User: What is the target, and where does the nanobody sit?

Target: MKKGLLTCSGGFSTTMMAQALDNITIPDGIKWDALGISAGGFSNDTFADYEIVLVSPQIRFRFNEIKKICDSKNIKCMQIDPKLYVATQAKQLYEEIKLELAK

Starting nanobody: EVQLVESGGGLVQPGGSLRLSCAASGRTFSILIMGWFRQAPGKGRELVASISGDGRTTYYPDSVEGRFTISRDNAKRMVYLQMNSLRAEDTAVYYCAALDISDPYDIEEYWGQGTQVTVSS

Predicted complex (target, then binder):
Amino acid sequence: MKKGLLTCSGGFSTTMMAQALDNITIPDGIKWDALGISAGGFSNDTFADYEIVLVSPQIRFRFNEIKKICDSKNIKCMQIDPKLYVATQAKQLYEEIKLELAK
Amino acid sequence: EVQLVESGGGLVQPGGSLRLSCAASGRTFSILIMGWFRQAPGKGRELVASISGDGRTTYYPDSVEGRFTISRDNAKRMVYLQMNSLRAEDTAVYYCAALDISDPYDIEEYWGQGTQVTVSS
């Protein structure tokens, strides 16, 4: 089972989005963890074990920081289009995730 | 800004029922996604129900599906959690939460103070 990580500033939105993605991606062998990122740290090991890390619109100002860590570990990393950051758009978000995974 | 006040917690026997209420004040209630979380001693907070602003979309994890029902009354600015067939493992502090995603670059979450639910024989 491959794992993806969804990051956001809080716990409610990330939990909802991760669950919506799971409903679509588990049949394809991908499960999602949710992580709320406050100001302050995550370590280089925070993203270990993930195939891809998604950065929510609310924490887009941290995208370059997160991308650098992911690149150093050969982990895919993408920002989530704000229009897709709702549970009802999980299928369209998954299409973008698949494109990022194929790079 | 949104303020949330939970009520309806208490002591109940296994198999019993309890209805939690959450009163919301502040910004327009109908745009908020509402949810209930719970936290048992020594555990993390877990989502047990959520409902979209218009009330059309709900979600429940497997642990409570079929037993818990979330609903909302937008005119009264209320959210409810009907809990049936309660079990000892449902014992936790239950939190009402609100999520405003109207600006995807400024997502805001609001939390109540919690209400205790205890299921014991």
């Amino acid at each position: 089972m491959k794992k993806g990580l969804l990051t956001c500033s809080g716990g409610f939105s990330t939990t909802m989005m991760a669950q919506a993605l799971d409903n679509i991606t588990i049949p394809d062998g991908i499960k999602w963890d949710a992580l709320g990122i406050s100001a302050g740290g995550f370590s280089n090991d925070t993203f270990a074990d993930y195939e891809i890390v998604l950065v929510s619109p609310q924490i887009r100002f941290r995208f370059n920081e997160i991308k650098k860590i992911c690149d150093s570990k050969n982990i895919k990393c993408m920002q989530i289009d704000p229009k897709l950051y709702v549970a009802t758009q999980a299928k369209q978000l998954y299409e973008e995730i698949k494109l990022e995974l194929a790079k | 800004e949104v303020q949330l006040v939970e009520s309806g917690g208490g002591l109940v026997q296994p198999g019993g029922s309890l209805r939690l209420s959450c009163a919301a004040s502040g910004r327009t209630f109908s745009i908020l996604i509402m949810g209930w979380f719970r936290q048992a001693p020594g555990k993390g907070r877990e989502l047990v129900a959520s409902i979209s602003g218009d009330g059309r979309t709900t979600y429940y994890p497997d642990s409570v599906e079929g037993r818990f029902t979330i609903s909302r009354d937008n005119a009264k600015r209320m959210v409810y959690l009907q809990m049936n067939s309660l079990r000892a493992e449902d014992t936790a502090v239950y939190y009402c939460a609100a999520l405003d995603i109207s600006d995807p670059y400024d997502i805001e979450e609001y939390w109540g103070q919690g209400t205790q639910v205890t299921v014991s024989s």

Advisor: It is a Spiroplasma protein containing a PTS EIIB type-3 domain. The site spans target G10 to N23, P57 to R60 and P82 to T88. Numbering is sequential along each chain, not an antibody scheme. All structures and outcomes here are predictions, and real binding may differ.

User: The first step is T57S+I107W+E109D. T57 in CDR2 has no steady contact. In CDR3, I107 touches target Q58 and Y85, while E109 lies against G10 and F12 and hydrogen-bonds to the G11, F12 and S13 backbone. What happens?

Advisor: It ranks worse, with no reliable pose. Aspartate may be too short to reach that backbone, though the other changes could contribute.

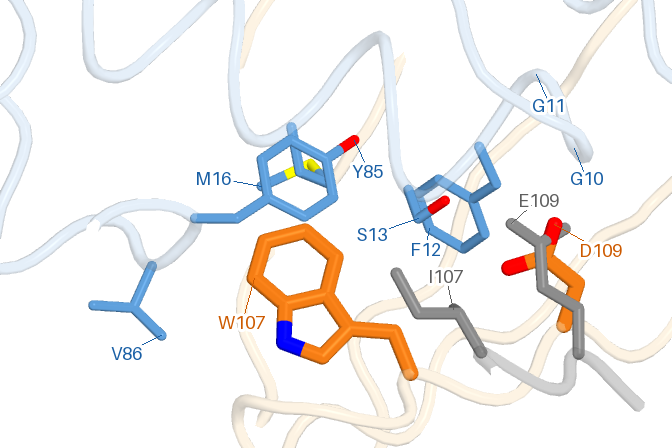
E109D and I107W near target G11, F12, S13 and Y85, with old side chains gray, new ones orange and target residues blue. Only one of the repeated predictions is pictured each time, with dashes for its possible hydrogen bonds; the text follows the consensus of the predictions, so the two can differ.

User: And M34R+A98F+E109Y? M34 in CDR1 and A98 in CDR3 only graze target F12; E109 holds the backbone there.

Advisor: This underperforms in silico, and its placement is uncertain. Tyrosine lacks the carboxylate that suits backbone NH groups, one possible cause.

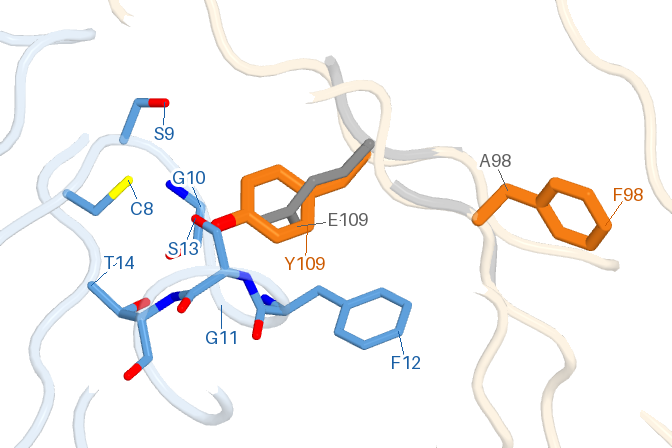
E109Y and A98F laid onto the parent's pose, near target G10 to S13.

User: What about I101N+Y105E in CDR3? I101 contacts target V86, and Y105 rests on P57, R60 and P82.

Advisor: It ranks about level, so the parent stays. Without a dependable pose, contacts cannot explain why.

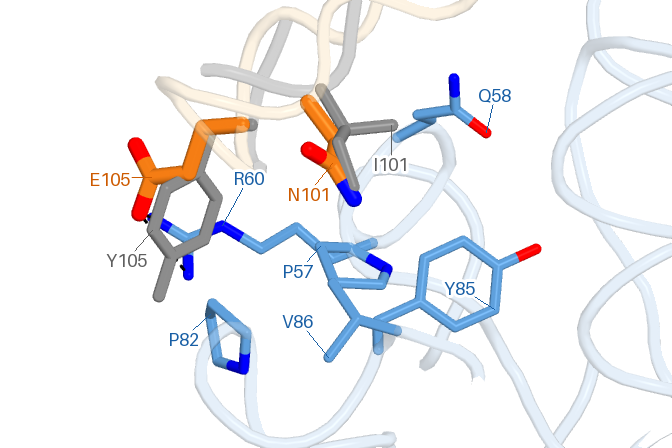
Y105E and I101N near target P57, R60, P82 and V86.

User: T58Q+Y110V changes CDR2 and CDR3 residues without steady target contacts. Any effect?

Advisor: The ranking hardly moves, and neither is kept. The replacements make no lasting contact either.

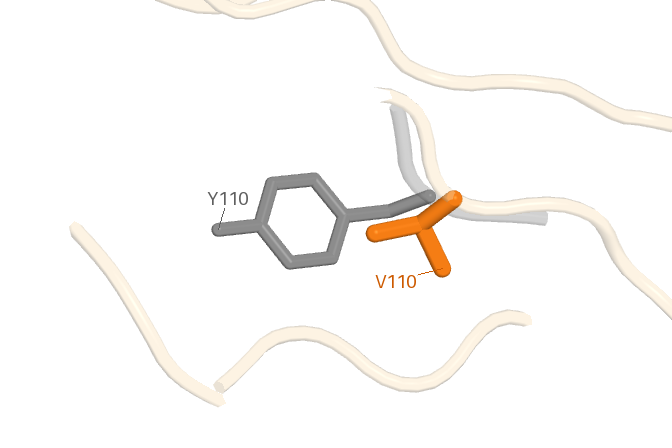
Y110V, with no target residue close enough to draw.

User: Next is S102L+I107W+E109D. S102 in CDR3 has no regular partner, I107 meets target Q58 and Y85, and E109 binds the G11 to S13 backbone.

Advisor: It is computed to be unfavorable, with no clear pose. Suspicion falls on the pair shared with the first step.

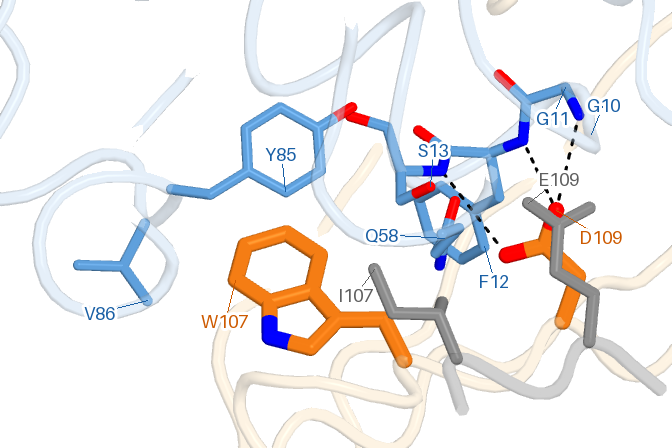
E109D and I107W near target F12, S13, Q58 and Y85.

User: How about T58Q+I101N? Binder T58 has no steady contact, and I101 touches target V86.

Advisor: It outperforms the parent in silico, and both changes carry forward. Neither new residue touches the target consistently, so contacts leave the gain unexplained.

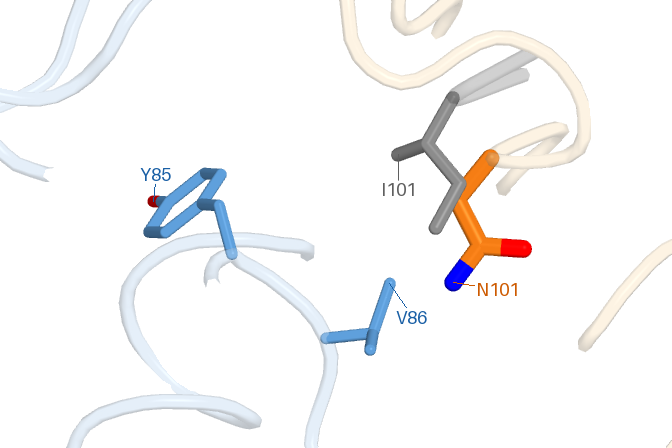
I101N beside target Y85 and V86.

User: Now I33L+E109D. I33 in CDR1 lies against target F12 and M16; E109 bonds to the backbone there and also to the S13 side chain.

Advisor: It ranks far worse, and no pose is trustworthy. Shortening E109 plausibly weakens those bonds, though leucine may also fit poorly.

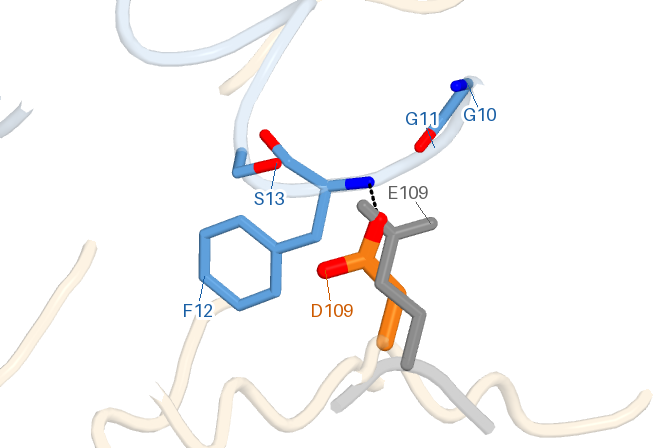
E109D near target G10 to S13.

User: And I33M+E109L, replacing those same contacts?

Advisor: The modelled interface deteriorates sharply, leaving no dependable pose. A leucine side chain cannot accept hydrogen bonds, which probably matters at 109.

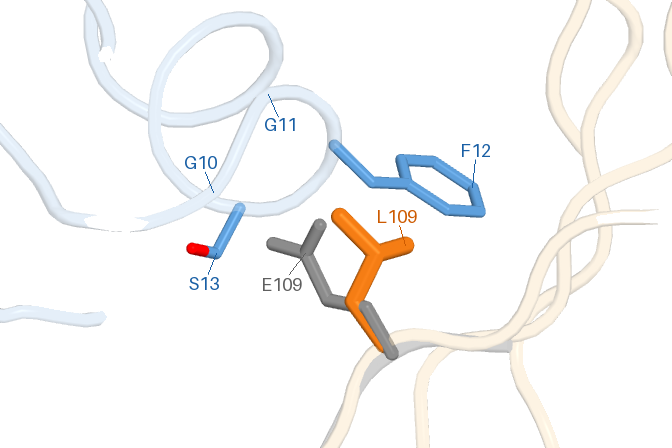
E109L laid onto the parent's pose, near target G10 to S13.

User: What of I33H+G35S+Y105E? I33 touches target F12 and M16, G35 in CDR1 grazes F12, and Y105 now rests on P82.

Advisor: The modelled interface improves, making this the parent. The nanobody shifts: H33 meets target V86 and T88, hydrogen-bonding to T88, S35 brushes M16, and E105 has no steady partner. Framework F37 and L47 gain target M16, and R45 gains a backbone hydrogen bond with Q19. Binder L47, S50 and Y59 lose target T15, F12 and Q19, respectively. The new seating may explain the gain, but no single change can claim it.

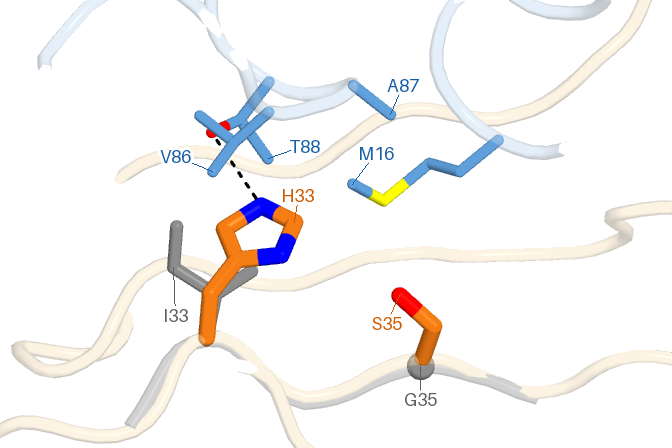
I33H and G35S near target M16, V86 and T88, with the old binder laid onto the new pose.

User: What does I107W+E109D do here? I107 touches target P57 and Q58, and E109 bonds to F12 and S13.

Advisor: It underperforms in silico. W107 adds target S13 and Y85, but D109 keeps its hydrogen bonding only to the F12 backbone. Extra aromatic contact apparently cannot compensate for the shorter acid.

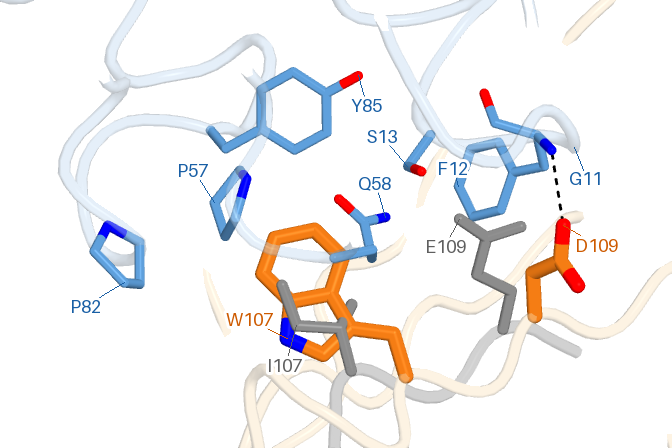
E109D and I107W near target F12, S13, P57 and Q58.

User: Then H33G+S35F+L99Y? H33 contacts target V86 and T88, S35 brushes M16, and L99 in CDR3 touches F12 and S13.

Advisor: This is computed to be strongly unfavorable, and the pose is unresolved. Losing histidine while adding bulky rings may spoil the fit around target M16.

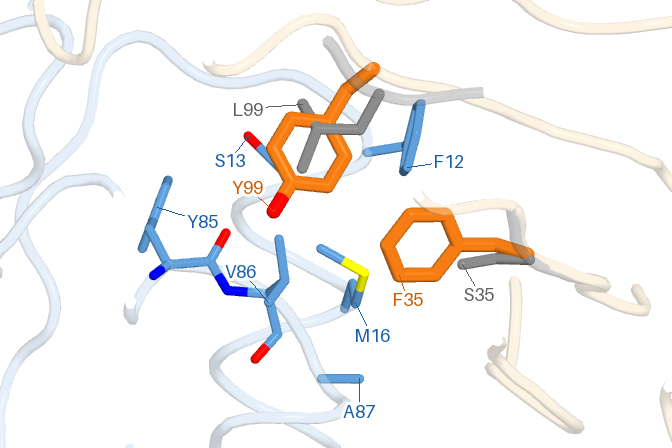
L99Y and S35F laid onto the parent's pose, near target F12, M16 and V86.

User: And A97S+L99Y? Both CDR3 residues touch target F12, and L99 also meets S13.

Advisor: It ranks worse. S97 retains F12, while Y99 adds target M16, Y85 and V86 and a hydrogen bond to the Y85 backbone. These contacts do not explain the loss; crowding, or a polar serine against F12, might.

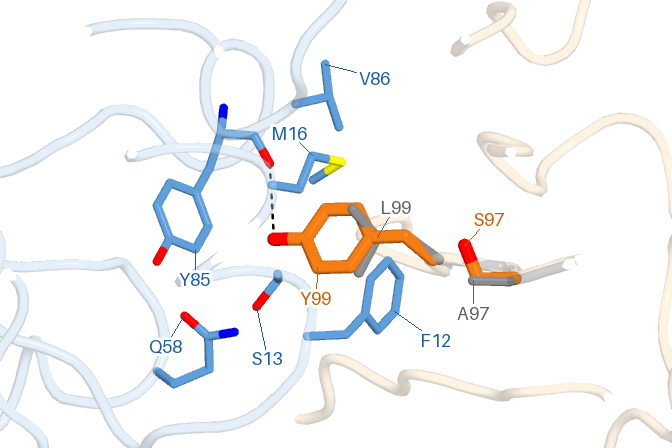
L99Y and A97S near target F12, M16, Y85 and V86.

User: Consider H33I+I107P. H33 touches target V86 and bonds to T88; I107 contacts P57 and Q58.

Advisor: The modelled interface deteriorates. I33 keeps only target V86, and P107 only Q58. Binder E105 reaches R60, but F37 loses M16. The missing T88 bond and reduced packing may both count.

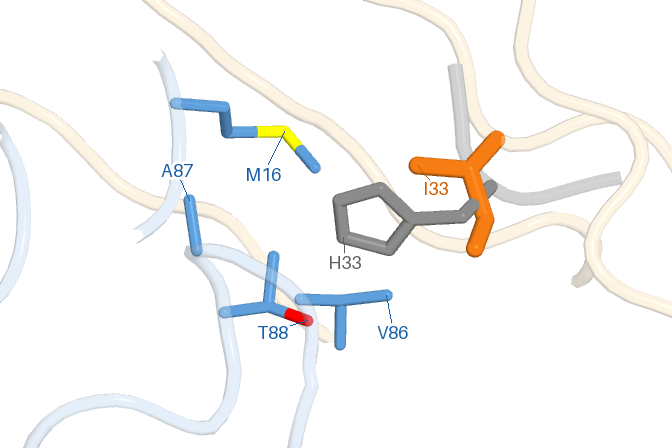
H33I near target M16, V86 and T88.

User: What about S52G+Y59L in CDR2? S52 skims target T88, and Y59 covers A20, N23, A87 and T88.

Advisor: It underperforms badly in silico, without a reliable pose. Leucine probably cannot span that patch as tyrosine does, though glycine may also loosen the loop.

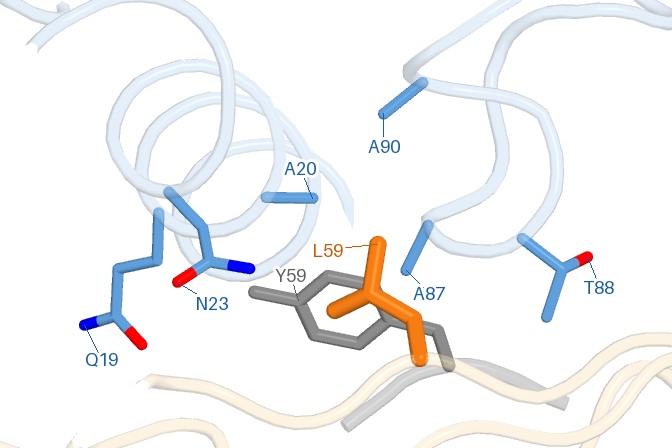
Y59L near target A20, N23, A87 and T88.

User: And H33I+Q58T+I107P? H33 and I107 have the contacts just described, and binder Q58 grazes target T88.

Advisor: That ranks far worse. Contacts resemble those of H33I+I107P, with binder P104 gaining target P57 and T58 still grazing T88. The steeper drop suggests glutamine helps at binder position 58, for reasons the contacts do not reveal.

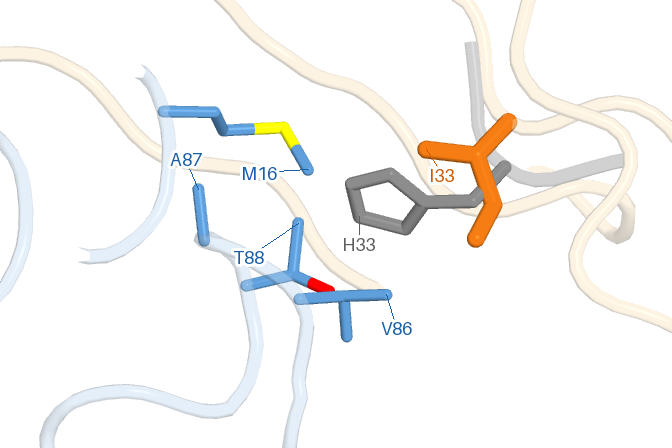
H33I near target V86, A87 and T88.

User: Next, S50D+E109L. S50 in CDR2 brushes target M16, A87 and T88, while E109 bonds to F12 and S13.

Advisor: The pair is computed to be highly unfavorable, with no settled pose. It removes the hydrogen-bonding carboxylate and puts a charge near largely nonpolar surface; either could hurt.

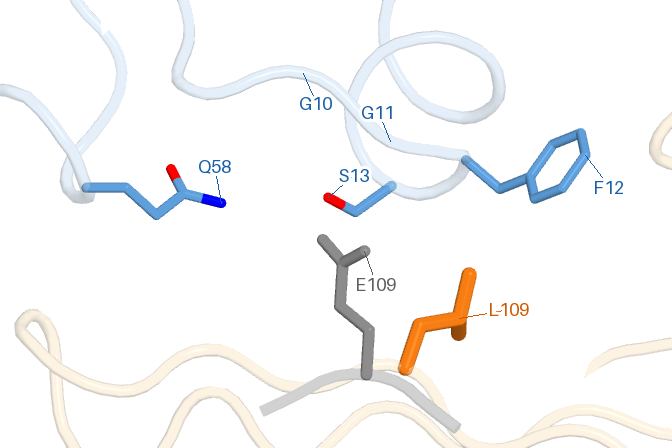
E109L near target G11, F12 and S13.

User: How does L32Y+N101V fare? L32 in CDR1 has no steady contact, and N101 now hydrogen-bonds to the target P82 backbone.

Advisor: It ranks better and becomes the parent. V101 packs against target V86, binder L99 gains M16, and P104 gains P57 and R60. Y32 makes no lasting contact. Closer CDR3 packing may be responsible, though neither change appears alone.

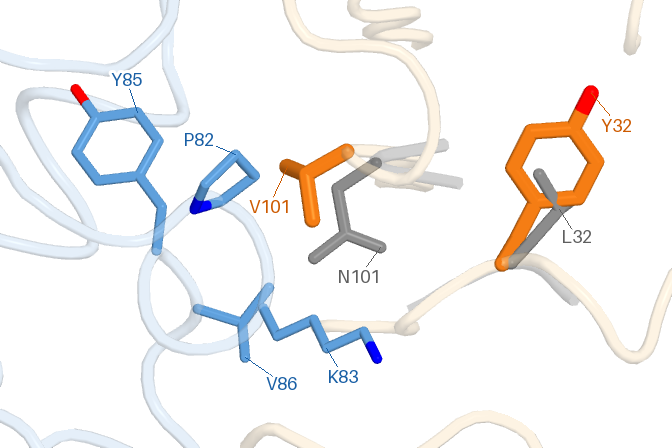
N101V and L32Y near target P82, Y85 and V86.

User: And Y59E+I107R? Y59 covers target A20, N23, A87 and T88, and I107 touches target Q58.

Advisor: The modelled interface deteriorates greatly, and the pose becomes uncertain. Charged side chains likely substitute poorly for these packing residues.

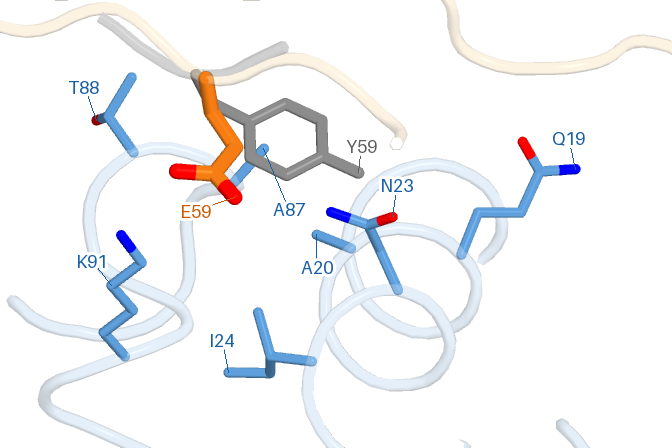
Y59E near target A20, N23, A87 and T88.

User: Which design is best overall?

Advisor: The one carrying L32Y+I33H+G35S+T58Q+I101V+Y105E. It ranks far better than the start, with moderate confidence in its predicted interface.

Final nanobody: EVQLVESGGGLVQPGGSLRLSCAASGRTFSIYHMSWFRQAPGKGRELVASISGDGRTQYYPDSVEGRFTISRDNAKRMVYLQMNSLRAEDTAVYYCAALDVSDPEDIEEYWGQGTQVTVSS

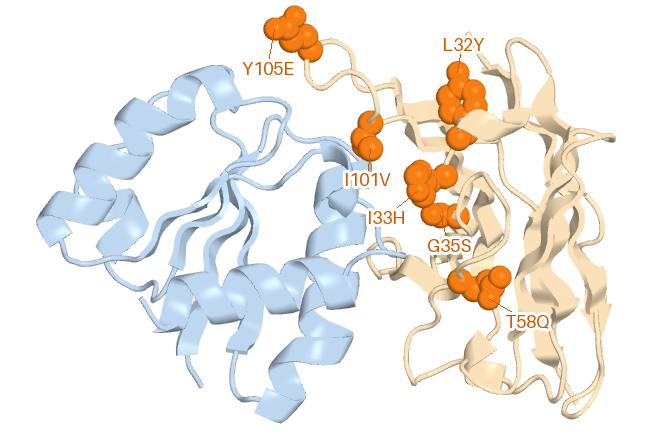
The final complex, with the target pale blue, the binder pale orange and side chains differing from the start as orange spheres.

User: What does this target want from a binder?

Advisor: The predictions favor glutamate at binder 109, reaching the target F12 and S13 backbone and the S13 side chain. They favor nonpolar packing around target F12 and M16, from binder F37, L47, A97, L99 and W111, and tyrosine at 59 across target A20, N23, A87 and T88.

Binder H33 and V101 cover target V86, although H33's bond to T88 is absent from the final model. Binder P104 and I107 pack along target P57, Q58 and R60, and E105 forms a salt bridge with R60. Glutamine seems preferable at binder 58.

The predictions discourage shortening or neutralizing E109, replacing Y59, putting tyrosine at 99, and using tryptophan, proline or arginine at 107. These changes always come with others, so each one's individual cost remains uncertain.